# Tuning an antibody against a bacterial monooxygenase

The starting design is an antibody Fv set against a bacterial antibiotic biosynthesis monooxygenase.

Target sequence: MSEARVSNNKTEFAVIYQWLIKPGKETQFRKAWEGLTLLQMNNRGSRGSRLHKSEQGTWIAYAQWVDKKSWEASCEQKPEDEMWSQLMLDAVEDTWPPTFLAPIADHLMPEQLASQGLTGPHVKH

Starting design: VH: EVQLQQSGTVLARPGASVKMSCKASGYIFFMPYVHWVKQRPGQGLEWIGTIDTYKGDTSYNQKFKGKAKLTAVTSASTAYMEVSSLTNEDSAVYYCTRGYSKRLAAFAYWGQGTSVTVSS VL: DVLMTQTPLSLPVSLGDQASISCRSSQSLLHSNGNNYLEWYLQKPGQSPKLLIYKASNRYSGVPDRFSGSGSGTDFTLKISRVEAEDLGVYYCFQSLSGPTFGGGTKLEIK

Co-folded model of the target and the binder:
Amino acid sequence: MSEARVSNNKTEFAVIYQWLIKPGKETQFRKAWEGLTLLQMNNRGSRGSRLHKSEQGTWIAYAQWVDKKSWEASCEQKPEDEMWSQLMLDAVEDTWPPTFLAPIADHLMPEQLASQGLTGPHVKH
Amino acid sequence: EVQLQQSGTVLARPGASVKMSCKASGYIFFMPYVHWVKQRPGQGLEWIGTIDTYKGDTSYNQKFKGKAKLTAVTSASTAYMEVSSLTNEDSAVYYCTRGYSKRLAAFAYWGQGTSVTVSS
Amino acid sequence: DVLMTQTPLSLPVSLGDQASISCRSSQSLLHSNGNNYLEWYLQKPGQSPKLLIYKASNRYSGVPDRFSGSGSGTDFTLKISRVEAEDLGVYYCFQSLSGPTFGGGTKLEIK
Repeated sequence: MSEARVSNNKTEFAVIYQWLIKPGKETQFRKAWEGLTLLQMNNRGSRGSRLHKSEQGTWIAYAQWVDKKSWEASCEQKPEDEMWSQLMLDAVEDTWPPTFLAPIADHLMPEQLASQGLTGPHVKH
Repeated sequence: EVQLQQSGTVLARPGASVKMSCKASGYIFFMPYVHWVKQRPGQGLEWIGTIDTYKGDTSYNQKFKGKAKLTAVTSASTAYMEVSSLTNEDSAVYYCTRGYSKRLAAFAYWGQGTSVTVSS
Repeated sequence: DVLMTQTPLSLPVSLGDQASISCRSSQSLLHSNGNNYLEWYLQKPGQSPKLLIYKASNRYSGVPDRFSGSGSGTDFTLKISRVEAEDLGVYYCFQSLSGPTFGGGTKLEIK
């Protein structure tokens, strides 16, 4: 097996967003959210995000960033795709202020390691 | 850091107009609205109006229609308010703040205020 | 216009007391989505207002847990379980559902 190395570039900041989506605009929101999220990952220091639908019917994203400064810098820039930004905003019925998080422990299993089916260290040197 | 920075103190004559600015940086995707709030010395807060900085749509407190005009320059991340036909009643501190949606204000981020003094 | 009535106008307290501030709206602030669009702010002398509570009962990040909001529809209450010196100032309720309006304010001050 080739050796896999985990970068020491840890996520130091996370954000929880919550929205109520306009009825009938769920697909519009998701597509716009995905497009913007991928641009943020490629160009602005996002370390990824996961979008969820809660049992209460609101939509929740858990977003990871290198640090708060990276997130703030991204917020100060113009949208990389103004159409997707407008489509996303147009689909929102209501929102909540974001919840800011400092990660203190992380035991999430990366999806590419799912073939190993184990908890803990999977990678051999 | 997410900050709103407002233009400086204005001394004006009755009948003049003043245009003040609010540079609103940070968190653009979920806070498209810039709101303006008036406070006279020793008095309470009055909501003036809001502008959607992406669409340019405005909404005003009826009391301020024709008195205040809201604009924005998205490329400069700056919102503006012009107050016209100034009288002593327009002497106040004017705050800008950011809102989350049409129904949720949740003003967590405020400018420092612009003091306007109208003297005869 | 939605009229927002706060009581009392002035609330003298001793440090450590519980304080309770009422806000009544002329129209229901409860939206069909189940949320009340009522917020509470504190303004200290010479400062911008600070958000305390949104959607009637949700504490904003960093707000001490001695602050709590309650109520629905037209009647809302802000409670401070143990008043500290830093809590002194003017409290405003604010509705954002229909033509946003502030209440007249309640001054929390030392007896």

Numbering is sequential along each chain. H: and L: mark the antibody's heavy and light chains; unprefixed residues are the target's.

The first two heavy-chain loops rest against Cys75, Pro79, Met88 and Leu89. The third heavy loop and the light chain meet the stretch from Glu93 to Pro98, where L:Asn35, L:Tyr37 and L:Lys55 converge on Asp94.

All structures and binding outcomes here are computed, not measured. Each mutant is compared with the template, the best design up to that point.

## Mutant 1

Would the antibody bind better or worse after changing H:tyrosine 54 to glycine and H:alanine 108 to leucine?

Prediction: Worse, apparently. H:Tyr54 lies against Pro79 and Leu89, while H:Ala108 has no consistent contact. The mutant cannot be placed reliably, so contacts cannot explain the loss.

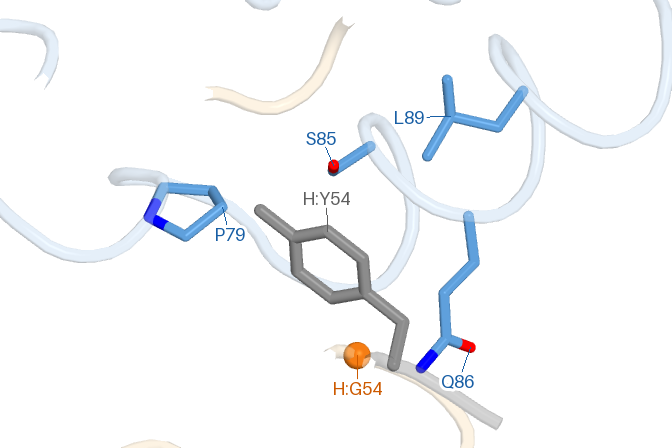
H:tyrosine 54 to glycine near Pro79 and Leu89, with the old side chain gray, the new orange and target residues blue. In every panel, a dashed line is a polar contact in that particular model; the text follows the consensus of the predictions, so the two can differ.

## Mutant 2

Is changing H:tyrosine 54 to glycine and H:phenylalanine 107 to glycine tolerated without loss of affinity?

Prediction: Yes, with affinity about unchanged. H:Gly54 only grazes Gln86, and H:107 has no consistent contact either way. H:Tyr100 loses Thr95, but H:Lys55 gains a salt bridge to Asp90. The ring at H:54 seems dispensable here.

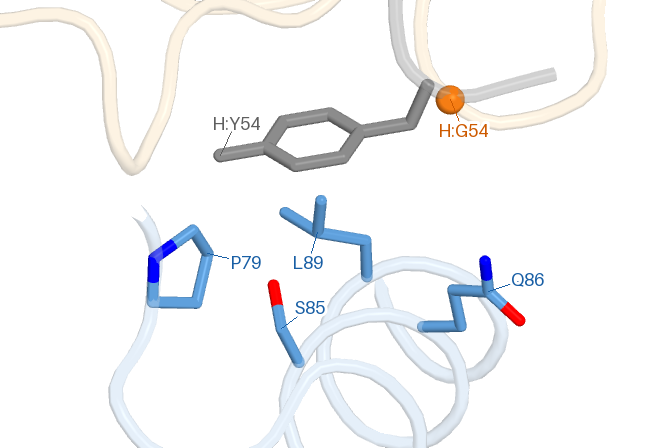
H:tyrosine 54 to glycine beside Pro79, Gln86 and Leu89.

## Mutant 3

How would changing H:proline 32 to leucine and H:tyrosine 54 to glutamine affect the interaction?

Prediction: It would weaken it. Both original residues touch Leu89. Altering them together may disturb that hydrophobic patch, but the modelled pose is too uncertain to tell.

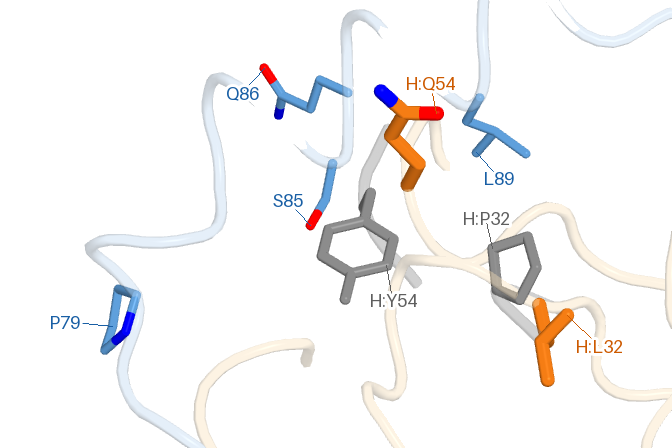
H:tyrosine 54 to glutamine and H:proline 32 to leucine near Pro79 and Leu89.

## Mutant 4

Would binding be better or worse after changing H:isoleucine 28 to valine and H:tyrosine 54 to lysine?

Prediction: Neither, it should be similar. The shorter valine scarcely reaches Cys75. Lysine trades the ring's contacts for hydrogen bonds to Gln77 and Ser85, so this spot appears to accept polar partners too.

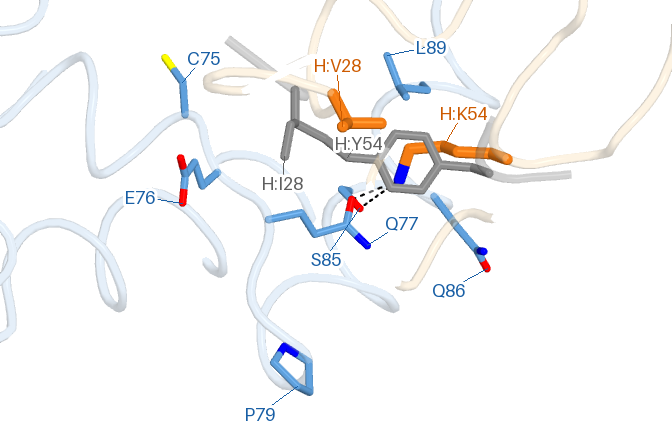
H:tyrosine 54 to lysine and H:isoleucine 28 to valine near Cys75, Gln77 and Ser85.

## Mutant 5

Can L:tyrosine 37 to arginine and L:lysine 55 to glutamate be tolerated together?

Prediction: No, affinity is lost. L:37 loses its hydrogen bond to Asp94. L:55 loses its salt bridge to Asp94 and its bond to the Thr95 backbone, and now only brushes Trp96. Glutamate probably suits this acidic spot poorly, and arginine finds no lasting partner.

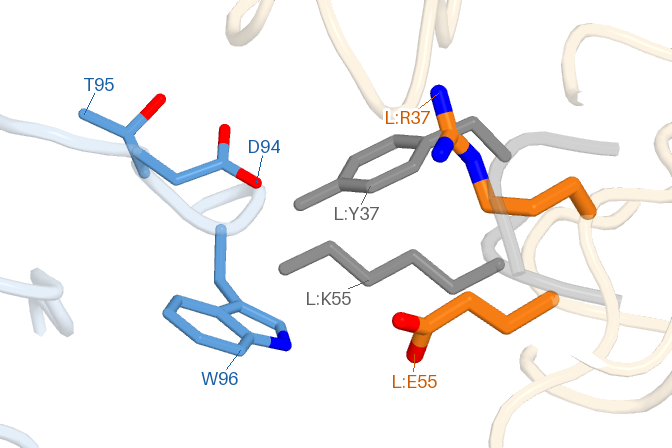
L:lysine 55 to glutamate and L:tyrosine 37 to arginine near Asp94, Thr95 and Trp96.

## Mutant 6

How would changing H:tyrosine 54 to phenylalanine and H:lysine 55 to asparagine alter the interaction?

Prediction: It likely wouldn't. Phenylalanine keeps Leu89 but loses Pro79. Asparagine gives up only the lysine's faint contacts with Gln86 and Asp90.

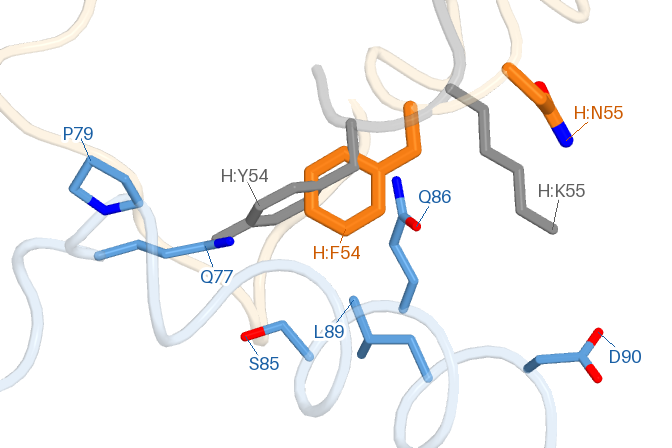
H:tyrosine 54 to phenylalanine and H:lysine 55 to asparagine near Gln86, Leu89 and Asp90.

## Mutant 7

Would changing H:proline 32 to isoleucine and H:arginine 103 to histidine help or hurt binding?

Prediction: Neither. Isoleucine preserves the hydrophobic contact with Leu89. Histidine drops the arginine's salt bridge and backbone hydrogen bond to Glu93, suggesting that these links are not essential.

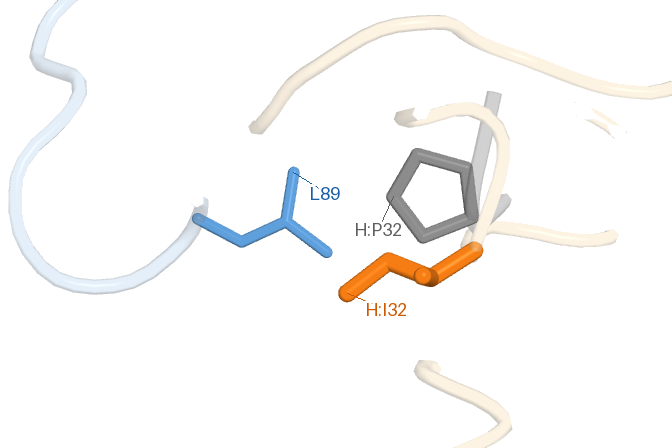
H:proline 32 to isoleucine beside Leu89.

## Mutant 8

Does affinity survive changing H:tyrosine 54 to tryptophan and L:asparagine 33 to serine?

Prediction: Yes, about unchanged. Tryptophan spreads over Gln77, Glu82, Ser85, Gln86 and Leu89, while serine loses light touches on Leu20 and Asp94. Covering this mostly polar surface may add little.

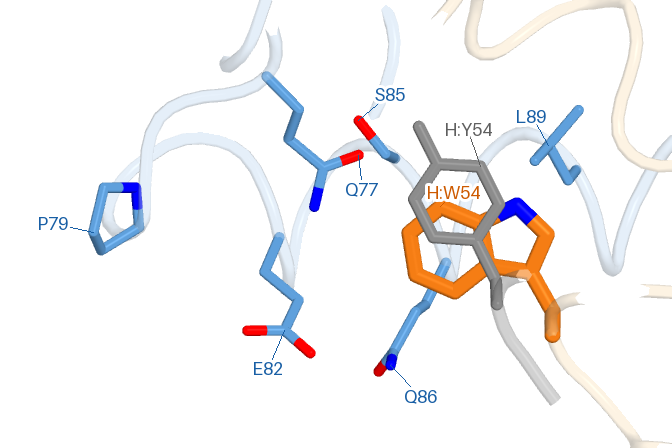
H:tyrosine 54 to tryptophan among Gln77, Glu82, Ser85, Gln86 and Leu89.

## Mutant 9

What would changing H:phenylalanine 30 to tyrosine and H:tyrosine 54 to methionine do to the interaction?

Prediction: Probably little. The ring at H:30 keeps Tyr17 and exchanges Met88 for Pro98. Methionine leaves Pro79 and Leu89 for Gln86.

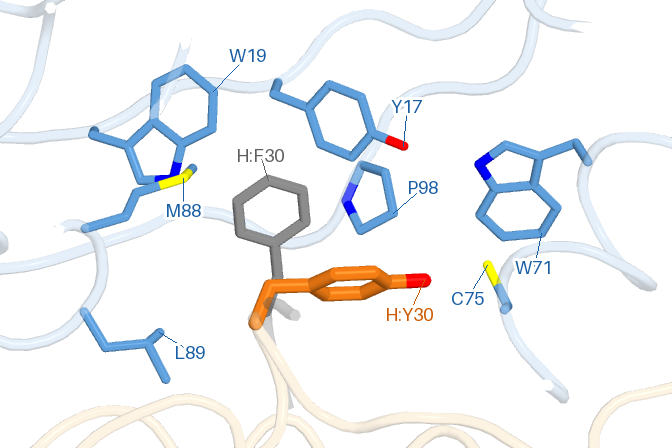
H:phenylalanine 30 to tyrosine near Tyr17, Met88 and Pro98.

## Mutant 10

Would binding be better or worse after changing H:tyrosine 54 to phenylalanine and H:tyrosine 100 to serine?

Prediction: It should be similar. Phenylalanine meets Gln86 and Leu89. Serine loses the ring's contacts with Pro97 and Pro98 and only skims Thr95. The contacts do not explain why this costs so little.

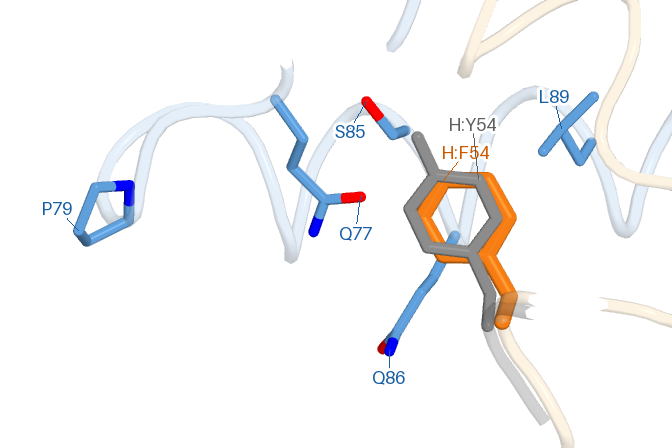
H:tyrosine 54 to phenylalanine near Gln86 and Leu89.

## Mutant 11

Is changing H:tyrosine 54 to phenylalanine and H:leucine 104 to phenylalanine tolerated?

Prediction: Yes, and affinity even improves. H:Phe54 touches Gln77, Glu82, Gln86 and Leu89. H:Phe104 keeps Thr95 and Trp96 and adds Pro97, a good partner for an aromatic ring. Earlier mutants with H:Phe54 were neutral, which points toward H:104, although neither replacement is tested alone. Both enter the template.

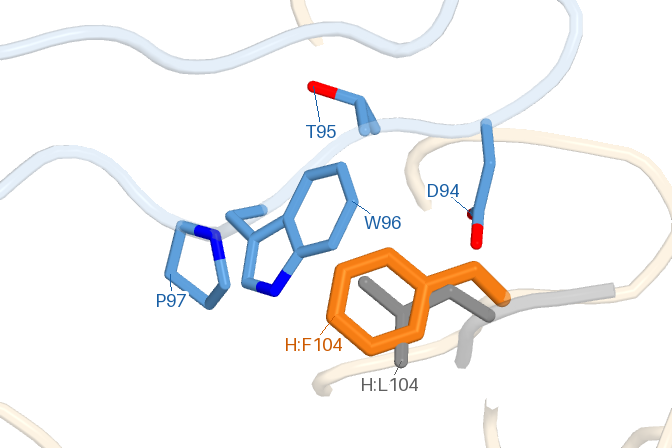
H:leucine 104 to phenylalanine beside Thr95, Trp96 and Pro97.

## Mutant 12

How would changing H:phenylalanine 29 to tryptophan and H:phenylalanine 104 to threonine affect the interaction?

Prediction: It would strengthen it. At H:29, contacts shift from Cys75 and Ser85 to the hydrophobic Leu36 and Pro79. Threonine trades ring contacts for hydrogen bonds to Asp94 and the Thr95 backbone.

Elsewhere, H:Glu1, H:Val2 and H:Ser25 gain hydrogen bonds to Glu76, while H:Tyr27 leaves Trp71 and Cys75 and H:Arg103 loses its bond to the Glu93 backbone. The gain may reflect this wider resettling. Both replacements join the template.

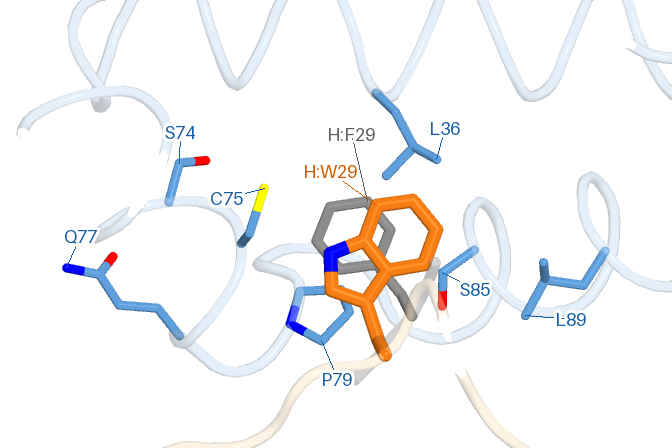
H:phenylalanine 29 to tryptophan near Leu36, Cys75, Pro79 and Ser85.

## Mutant 13

Would the antibody bind better or worse after changing H:glycine 26 to leucine and L:histidine 31 to phenylalanine?

Prediction: Neither. Leucine settles against Glu72 and Glu76, and H:Trp29 gains Cys75, but the Glu76 bonds from H:Glu1, H:Val2 and H:Ser25 disappear. These effects may cancel. Either residue at L:31 just grazes Glu93.

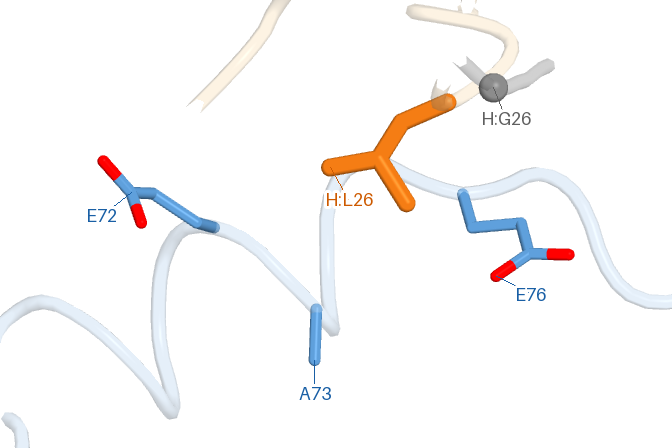
H:glycine 26 to leucine beside Glu72 and Glu76.

## Mutant 14

Is affinity retained after changing H:tyrosine 100 to tryptophan and L:tyrosine 54 to asparagine?

Prediction: Yes, and it improves. Tryptophan covers Thr95, Pro97 and Pro98, as tyrosine does. Asparagine keeps Pro97 but releases Trp96. A broader ring with a smaller neighbour may fit the prolines better, though the contacts alone do not explain the gain. The template takes both.

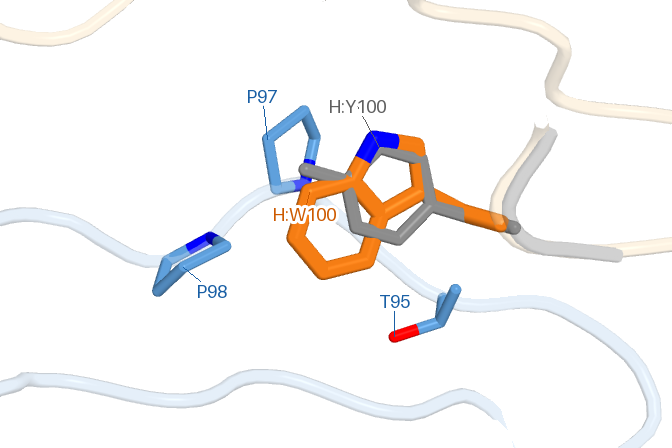
H:tyrosine 100 to tryptophan against Thr95, Pro97 and Pro98.

## Mutant 15

How would changing H:phenylalanine 54 to tyrosine and L:tyrosine 37 to glycine affect the interaction?

Prediction: It would weaken it greatly. H:Tyr54 keeps Leu89 and adds Gln86, but glycine removes both the ring contact and the hydrogen bond with Asp94. H:Ser25 also loses its bond to Glu76, and H:Trp29 leaves Ser85. Given how permissive H:54 appears, losing L:Tyr37 is the likelier cause.

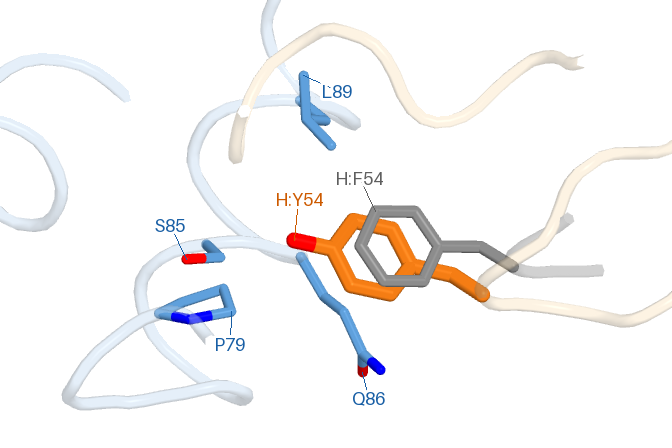
H:phenylalanine 54 to tyrosine near Gln86 and Leu89.

## Mutant 16

Would binding be better or worse after changing H:tyrosine 27 to glycine and H:isoleucine 28 to valine?

Prediction: Worse, it seems. Glycine keeps the backbone hydrogen bond to Glu76 but loses Lys78 and Pro79, while H:28 still only brushes Cys75. H:Trp29 trades Met88 and Leu89 for a bond to the Gln77 backbone, H:Trp100 trades Thr95 for Trp71, and H:Glu1 nears the like-charged Glu72. Valine was tolerated in mutant 4, so the missing ring is the main suspect.

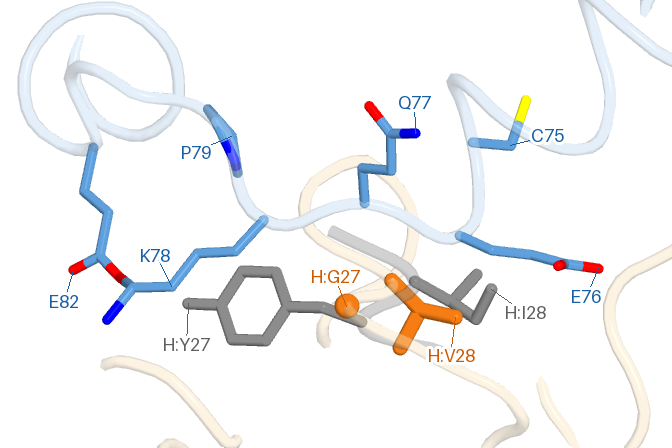
H:tyrosine 27 to glycine and H:isoleucine 28 to valine near Cys75, Glu76, Lys78 and Pro79.

## What this target wants

Mutant 14 is the best overall, carrying H:Trp29, H:Phe54, H:Trp100, H:Thr104 and L:Asn54. It is predicted to bind far better than the starting design, with moderate confidence in the modelled interface.

Final design: VH: EVQLQQSGTVLARPGASVKMSCKASGYIWFMPYVHWVKQRPGQGLEWIGTIDTFKGDTSYNQKFKGKAKLTAVTSASTAYMEVSSLTNEDSAVYYCTRGWSKRTAAFAYWGQGTSVTVSS VL: DVLMTQTPLSLPVSLGDQASISCRSSQSLLHSNGNNYLEWYLQKPGQSPKLLINKASNRYSGVPDRFSGSGSGTDFTLKISRVEAEDLGVYYCFQSLSGPTFGGGTKLEIK

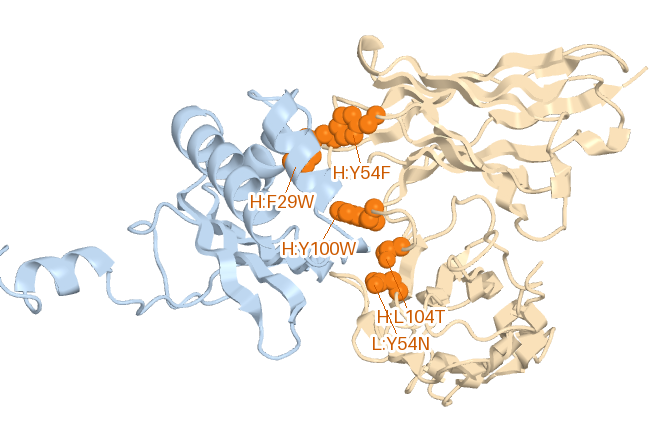
The whole final complex, with the target pale blue, the antibody pale orange and side chains that differ from the start as orange spheres.

The predictions favor a polar network around Asp94: hydrogen bonds from L:Tyr37, H:Ser101 and H:Thr104, and a salt bridge from L:Lys55. They also favor aromatic rings on the neighbouring surfaces, with H:Trp29 among Leu36, Pro79, Met88 and Leu89, H:Tyr27 against Lys78 and Pro79, and H:Trp100 over Pro97 and Pro98 alongside the smaller L:Asn54. Hydrogen bonds to Glu76 complete the interface, while H:54 accepts varied side chains.

Because the replacements come in pairs, these individual roles remain inferences. The predictions argue against removing the rings at L:37 or H:27, making L:55 acidic, or combining leucine at H:32 with glutamine at H:54.